# Mutating a minibinder against an Asgard DUF2240 family protein

The target is a DUF2240 family protein from the Asgard group.

Target sequence: MNGRDILLILVHLFRKRGEEVKIHKAVEYLSFTCRYGTPSNIRKLLSVALEKDMISRMEDSISAKFEYGVQRLSPNQTAILRNQVVITSTNNEMH

Starting binder: SEELRRYMERQLEKLDKEGFDNIDVIRAAFYKLRRFARKNNVSGDEFIQLVNRMADYAHELKAEGLGSEEIAELLHEAVEGMEEEAAA

Here is the predicted structure of the unmutated complex.
């Protein structure tokens, strides 16, 4: 999965859920509400995002390190990216 | 279909064997998912995928130390999120 797709998913998350999101809620929202992928793959996506300095973590919450308010969201994003989150670059799952 | 319900019940039996203290509240959340899937014409293949995803999520939450009532609440929230997205 490329960095642009990760960014679009994170923009969707923070625009819909706010500037600080509980990790548990982020995983639930992206896995079930948006249906981007399994909870395991979403936890790996969040770990990759943290490693790439796209998000910061404070205890059990995450926040964006990028400007998400000016990013345009495609109306078809969830349909296009549905079940496309498969992370093979790490086994590290954010908990 | 009845075949899909039987698949869901087999996954619930596997969870029950994992030692949930109240499998019935977990089952209620799975039937909420089934109701969502039927209302929204979710394909059989995607329903199986969602059942597996929900079972894995319940298992993960149990491994983190949550009780069945707390897990069920979170499963209901997950389905409600899907319902809200479908209504939007």
């Amino acid at each position: 999965m490329n960095g642009r797709d990760i960014l679009l998913i994170l923009v969707h998350l923070f625009r819909k859920r706010g500037e600080e999101v509980k990790i548990h809620k982020a995983v639930e929202y992206l896995s079930f509400t948006c249906r981007y992928g399994t909870p395991s793959n979403i936890r790996k996506l969040l770990s990759v995002a943290l490693e790439k300095d796209m998000i910061s973590r404070m205890e059990d919450s995450i926040s964006a390190k990028f400007e998400y308010g000016v990013q345009r969201l495609s109306p078809n994003q969830t349909a296009i990216l549905r079940n496309q989150v498969v992370i093979t670059s790490t086994n590290n799952e954010m908990h | 279909s009845e075949e899909l319900r039987r698949y869901m019940e087999r996954q619930l039996e596997k969870l029950d064997k994992e030692g949930f203290d109240n499998i019935d509240v977990i089952r209620a959340a799975f039937y909420k998912l089934r109701r969502f899937a039927r209302k929204n014409n979710v394909s059989g293949d995607e329903f199986i995928q969602l059942v597996n995803r929900m079972a894995d999520y319940a298992h993960e939450l149990k491994a983190e130390g949550l009780g069945s009532e707390e897990i069920a609440e979170l499963l209901h929230e997950a389905v409600e999120g899907m319902e809200e997205e479908a209504a939007a």

Every structure here is modelled, and every verdict on binding is a prediction drawn from the modelled interface, not a measurement.

## Arg53Val

Problem: Binder Arg53, on helix 3, lies against target Phe32, Gly37, Thr38 and Pro39 and hydrogen-bonds to Asn83 and the Ser31 backbone. What does valine do here?

Solution: Predicted binding is greatly reduced, and the starting design remains the current lead. No reliable pose emerges, probably because valine is too short to span this patch.

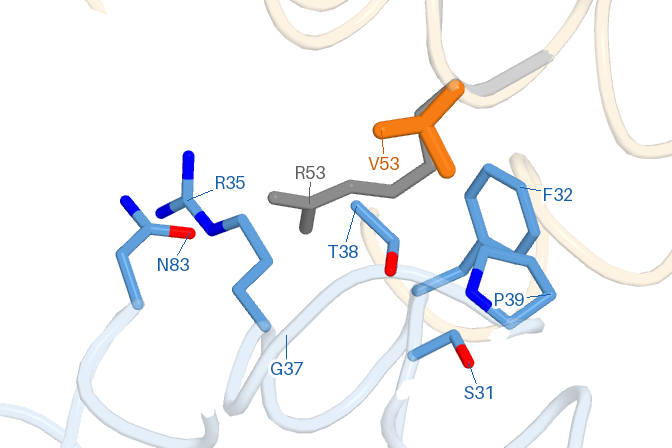
Arg53Val overlaid on the earlier pose, with the old side chain gray, the new one orange and target residues, including Phe32 and Pro39, blue. Throughout, dashed lines are the polar contacts of just the one model drawn; a bond that most other predictions lack is treated as absent in the text.

## Leu61His

Problem: Binder Leu61, on helix 3, only grazes target His24. How does histidine compare?

Solution: Predicted affinity increases, and this variant becomes the current lead. His61 finds no lasting partner, while binder Glu60 and Glu64 lose packing and a salt bridge, respectively, with target Arg43. The contacts do not explain the gain.

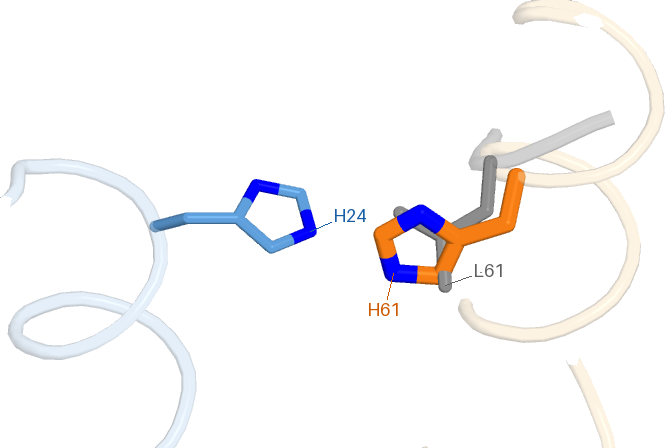
Leu61His beside target His24.

## Arg53Tyr/Gly81Glu

Problem: Binder Arg53 covers the target patch from Ser31 to Pro39, and Gly81, on helix 4, brushes target Thr33. What if they become tyrosine and glutamate?

Solution: The pair is predicted to be very damaging. The binder cannot be placed with certainty, and either mutation could be responsible.

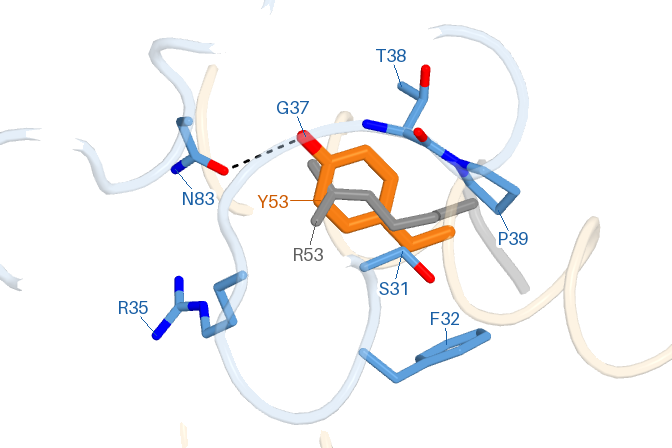
Arg53Tyr with target Ser31, Phe32, Pro39 and Asn83.

## Arg53Tyr

Problem: Binder Arg53 also hydrogen-bonds to target Asn83 and the backbones of Ser31 and Gly37. How does tyrosine fare alone?

Solution: The modelled interaction gets much weaker. Tyr53 meets target Glu28, Phe32 and Pro39 in a shifted pose, without those bonds. Its ring apparently covers too little of the original patch to compensate.

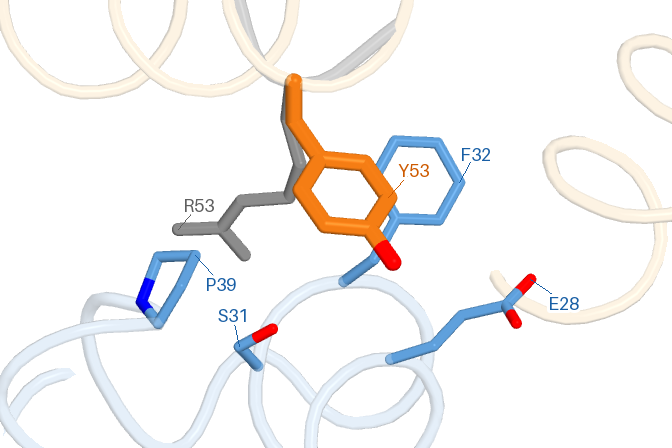
Arg53Tyr near target Glu28, Phe32 and Pro39, with the old binder overlaid on the new pose.

## Glu64Thr/Glu85Gln

Problem: Binder Glu64, on helix 3, has no consistent partner, while Glu85, on helix 4, rests on target Thr33. What follows from neutral threonine and glutamine?

Solution: Predicted affinity decreases sharply, and no dependable pose is found. Losing negative charge may matter, but the mutations' effects cannot be separated.

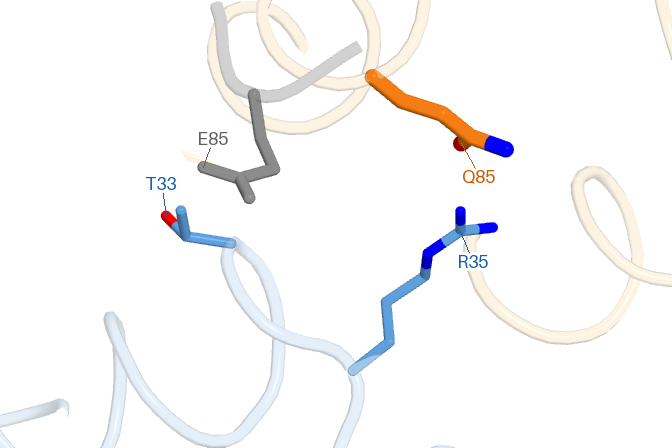
Glu85Gln overlaid on the earlier pose, near target Thr33 and Arg35.

## Leu50Tyr

Problem: Binder Leu50, on helix 3, leans against target Arg35. What is the effect of tyrosine?

Solution: It is predicted to impair binding severely, leaving the binder's placement uncertain. A larger, rigid ring may not fit the space that leucine fills.

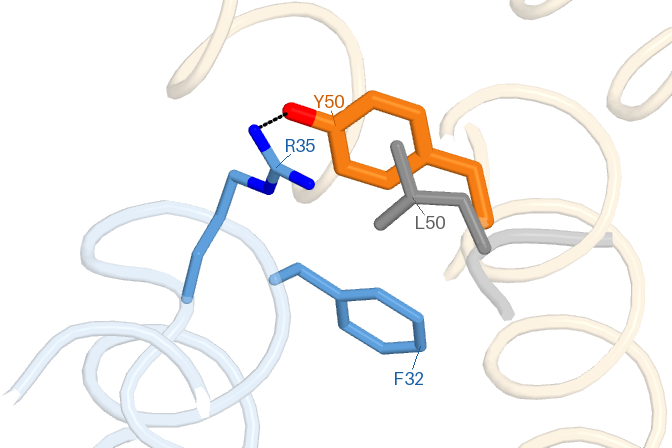
Leu50Tyr with target Phe32 and Arg35.

## Met82Val

Problem: Binder Met82, on helix 4, touches target Phe32 and Arg35. How does valine, another hydrophobic residue, perform?

Solution: Predicted binding is much reduced, with no convincing pose. Short, branched valine probably lacks the reach and flexibility of methionine.

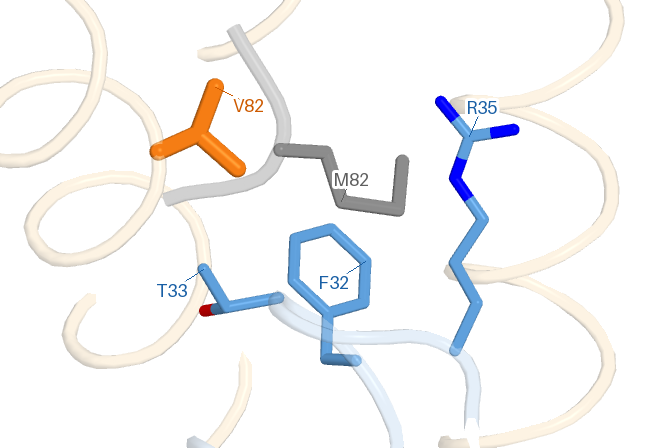
Met82Val with target Phe32, Thr33 and Arg35.

## Glu46Asp/Gln49Asn

Problem: On binder helix 3, Glu46 forms a salt bridge with target Arg35, and Gln49 hydrogen-bonds to target Asn83. What if each is shortened by a carbon?

Solution: The modelled interaction gets weaker. Asp46 pairs with target Arg82 instead, and Asn49 hardly reaches Asn83. Lost length at either position could be the cause.

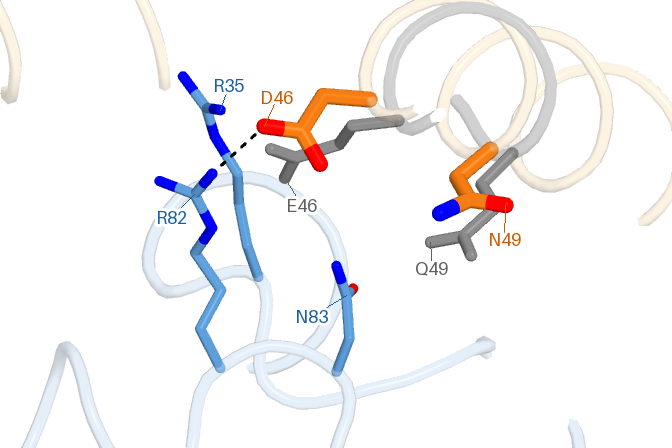
Glu46Asp/Gln49Asn with target Arg35, Arg82 and Asn83.

## Glu46Asp

Problem: What happens when only binder Glu46, the partner of target Arg35, becomes aspartate?

Solution: Predicted affinity decreases. Asp46 keeps the salt bridge to Arg35, so charge alone seems insufficient; the longer glutamate may allow better geometry.

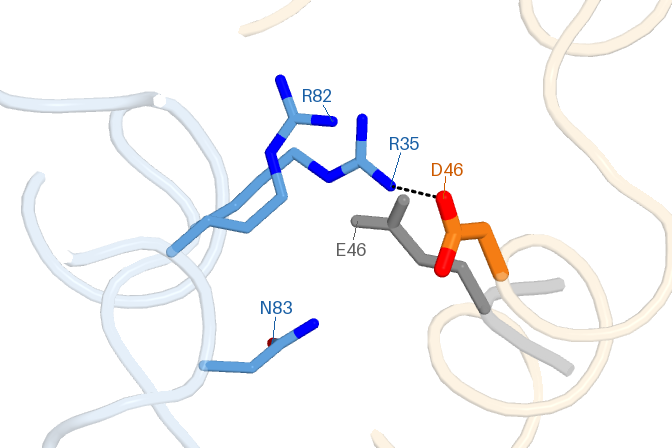
Glu46Asp with target Arg35, Arg82 and Asn83.

## Glu64His

Problem: Binder Glu64 makes no persistent target contact in the current lead. What does histidine do here?

Solution: Predicted binding is essentially unchanged, and the mutation is not kept. His64 only skims target His95, probably too lightly to matter.

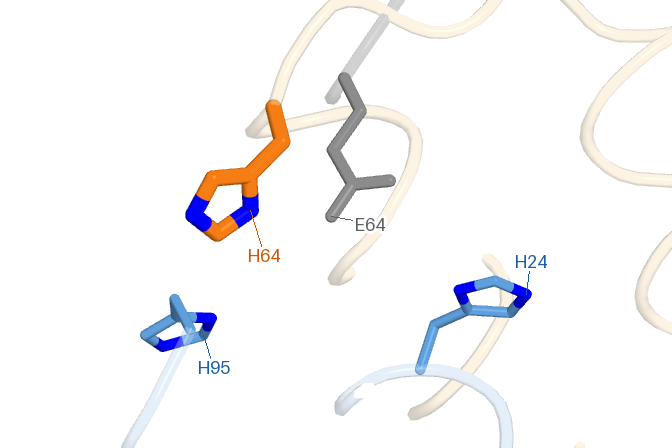
Glu64His with target His24 and His95.

## Glu60Lys

Problem: Binder Glu60, on helix 3, forms a salt bridge with target Arg43. What if lysine reverses its charge?

Solution: The mutation is predicted to impair binding. Lys60 holds no stable contact, and the likely cost is a salt bridge lost with nothing in its place.

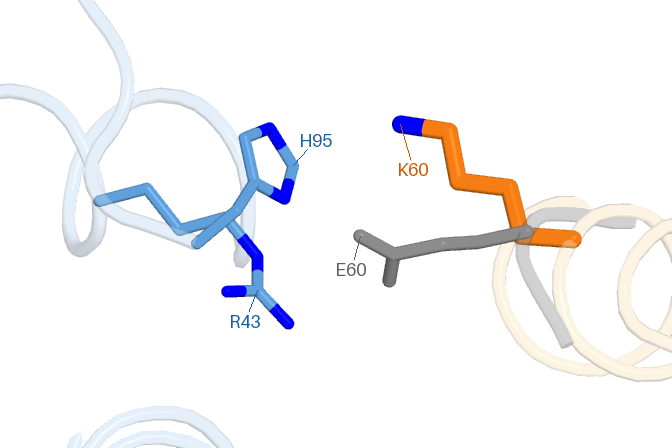
Glu60Lys with target Arg43 and His95.

## Glu60Leu/Leu74Tyr

Problem: Binder Glu60 pairs with target Arg43, while Leu74, on helix 4, has no regular target partner. How do leucine and tyrosine fare in their places?

Solution: The pair is predicted to be advantageous, and both mutations join the current lead. Leu60 nestles against target Pro39, Ser40 and Arg43, and Tyr74 reaches target His24. Binder Asp56 now engages target Pro39 and Ser40, and binder Glu46 adds a salt bridge to target Arg82. Broader packing plausibly outweighs the lost charge pair, though neither mutation can be credited alone.

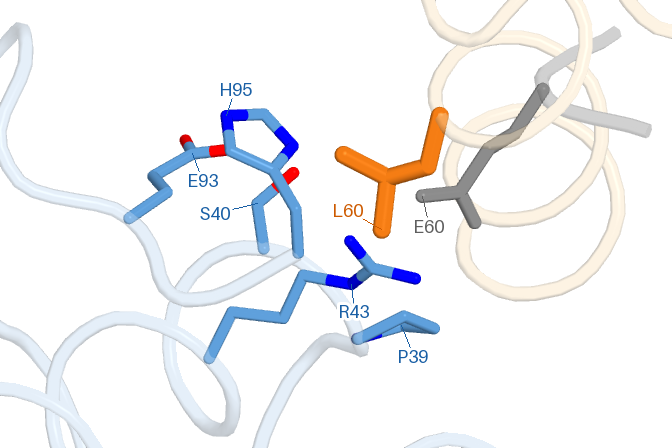
Glu60Leu with target Pro39, Ser40 and Arg43.

## Glu64Ser/Glu85Phe

Problem: In the current lead, binder Glu64 again forms a salt bridge with target Arg43, and binder Glu85 sits against target Thr33. What do serine and phenylalanine bring?

Solution: The modelled interaction gets far weaker, and no trustworthy pose remains. Removing the salt bridge, adding bulk beside Thr33, or both could account for it.

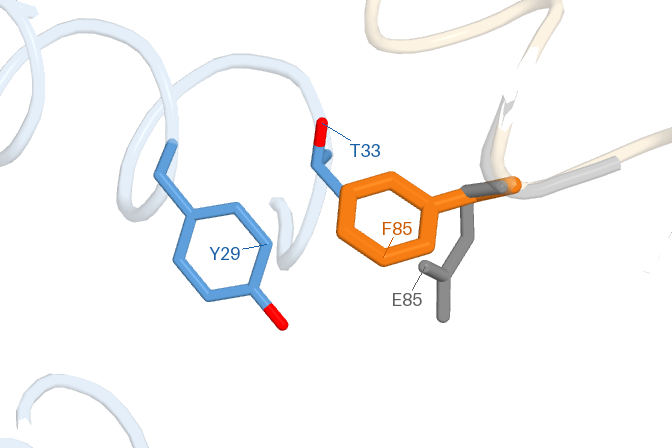
Glu85Phe overlaid on the earlier pose, near target Tyr29 and Thr33.

## Leu60Ser/Ala78Met

Problem: Binder Leu60 contacts target Pro39, Ser40 and Arg43, while Ala78, on binder helix 4, meets target Glu28 and Phe32. What if the first shrinks to serine and the second grows to methionine?

Solution: Predicted affinity decreases steeply. Ser60 loses hold of the target, Met78 touches Phe32, and the pose shifts, breaking the bond from binder Arg53 to target Ser31. Serine may be too small, or methionine may push the binder aside.

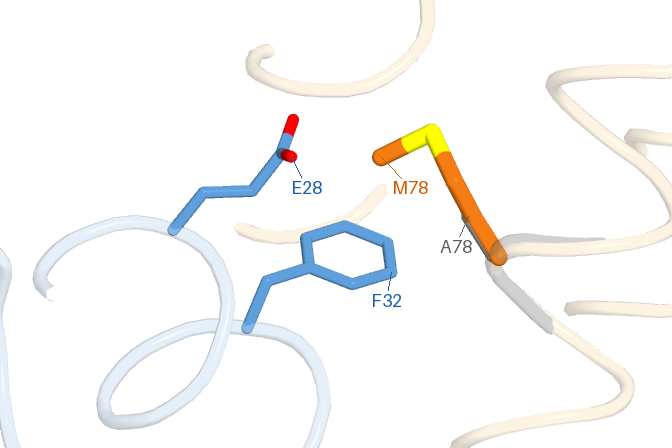
Ala78Met near target Glu28 and Phe32, with the old binder overlaid on the new pose.

## Arg53Trp

Problem: Binder Arg53 lies over target Phe32, Gly37, Thr38 and Pro39, hydrogen-bonding to Asn83 and the backbones of Ser31 and Arg35. How does tryptophan compare?

Solution: It is predicted to improve binding and enters the current lead. Trp53 gives up the hydrogen bonds but spreads across target Ser31, Phe32, Arg35, Gly37, Thr38 and Pro39. Its fused rings probably fill this patch as valine and tyrosine cannot, although those variants come from earlier leads.

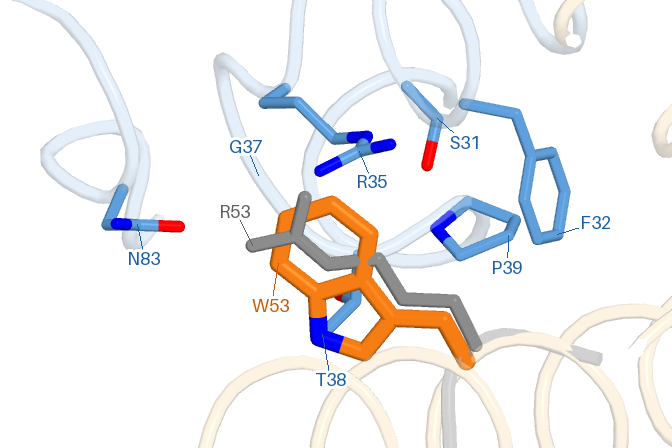
Arg53Trp with target Ser31, Phe32, Arg35 and Pro39.

## Glu85Tyr

Problem: Binder Glu85 rests on target Thr33. What does tyrosine do here?

Solution: It is predicted to be highly damaging. Tyr85 still touches Thr33; elsewhere, binder Asp56 loses contacts with target Ser40 while other polar contacts form. These changes do not clearly explain so large a drop, but every variant replacing Glu85 fares poorly, suggesting that the acid matters.

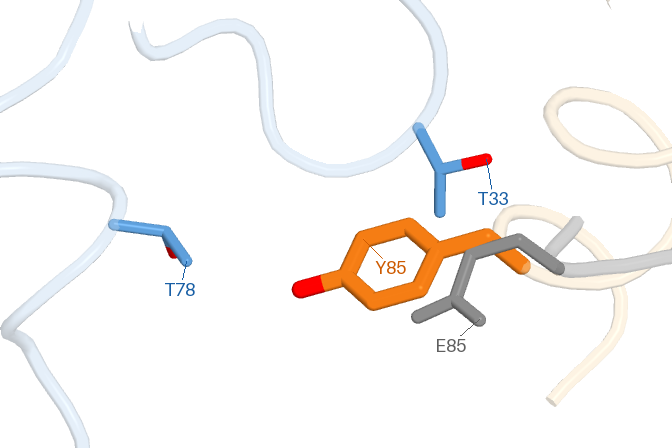
Glu85Tyr with target Thr33 and Thr78.

## Gln49Glu

Problem: Binder Gln49 hydrogen-bonds to target Asn83. What if its amide becomes an acid of the same length?

Solution: Predicted binding is reduced. Glu49 keeps the bond, and binder Glu77 gains contacts with target Lys25 and Glu28, so the contacts leave the loss unexplained. Partly burying a charge may carry a cost.

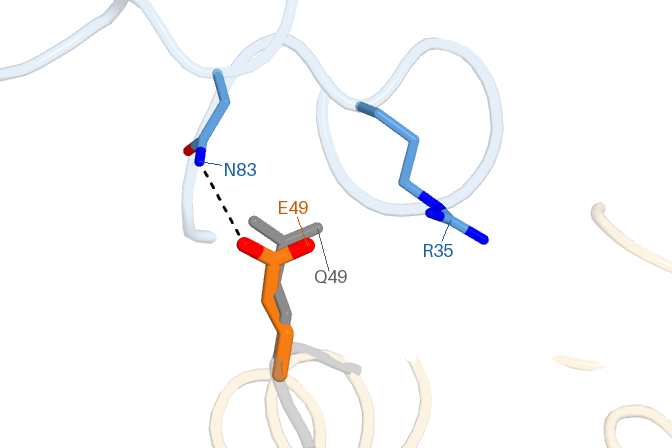
Gln49Glu with target Arg35 and Asn83.

## Leu61His/Glu60Leu/Leu74Tyr/Arg53Trp

The best design overall carries these four mutations. Its interface is modelled with confidence, and its predicted binding is far stronger than that of the starting design.

Final binder: SEELRRYMERQLEKLDKEGFDNIDVIRAAFYKLRRFARKNNVSGDEFIQLVNWMADYAHLHKAEGLGSEEIAEYLHEAVEGMEEEAAA

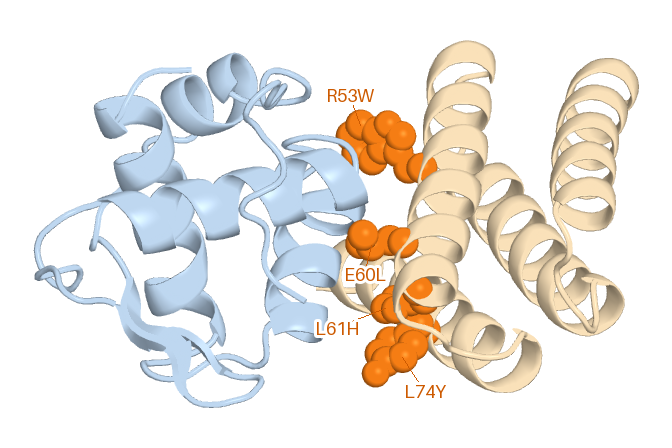
The final complex, with the target pale blue, the binder pale orange and the mutated side chains as orange spheres.

## What does this target want from a binder?

The predictions favor broad packing around target Phe32 and Pro39. Binder position 53 is central: tryptophan does best and arginine serves. Binder Met54, Tyr57, Ala78 and the long, flexible Met82 also surround Phe32, while aliphatic Leu50 lies against target Arg35. Binder Leu60 and Tyr74, favored as a pair, extend the packing to target Arg43 and His24. Binder His61 is favored without an evident contact.

Around this core, the predictions prefer a full-length acid at binder position 46 for target Arg35 and Arg82, neutral glutamine at 49 for target Asn83, and glutamate at 85 beside target Thr33. Binder Asp56 and Glu64 add polar links to target Ser40 and Arg43.

On the binder, the predictions argue against valine or tyrosine at 53, tyrosine at 50 or 85, valine at 82, lysine at 60, aspartate at 46 and glutamate at 49.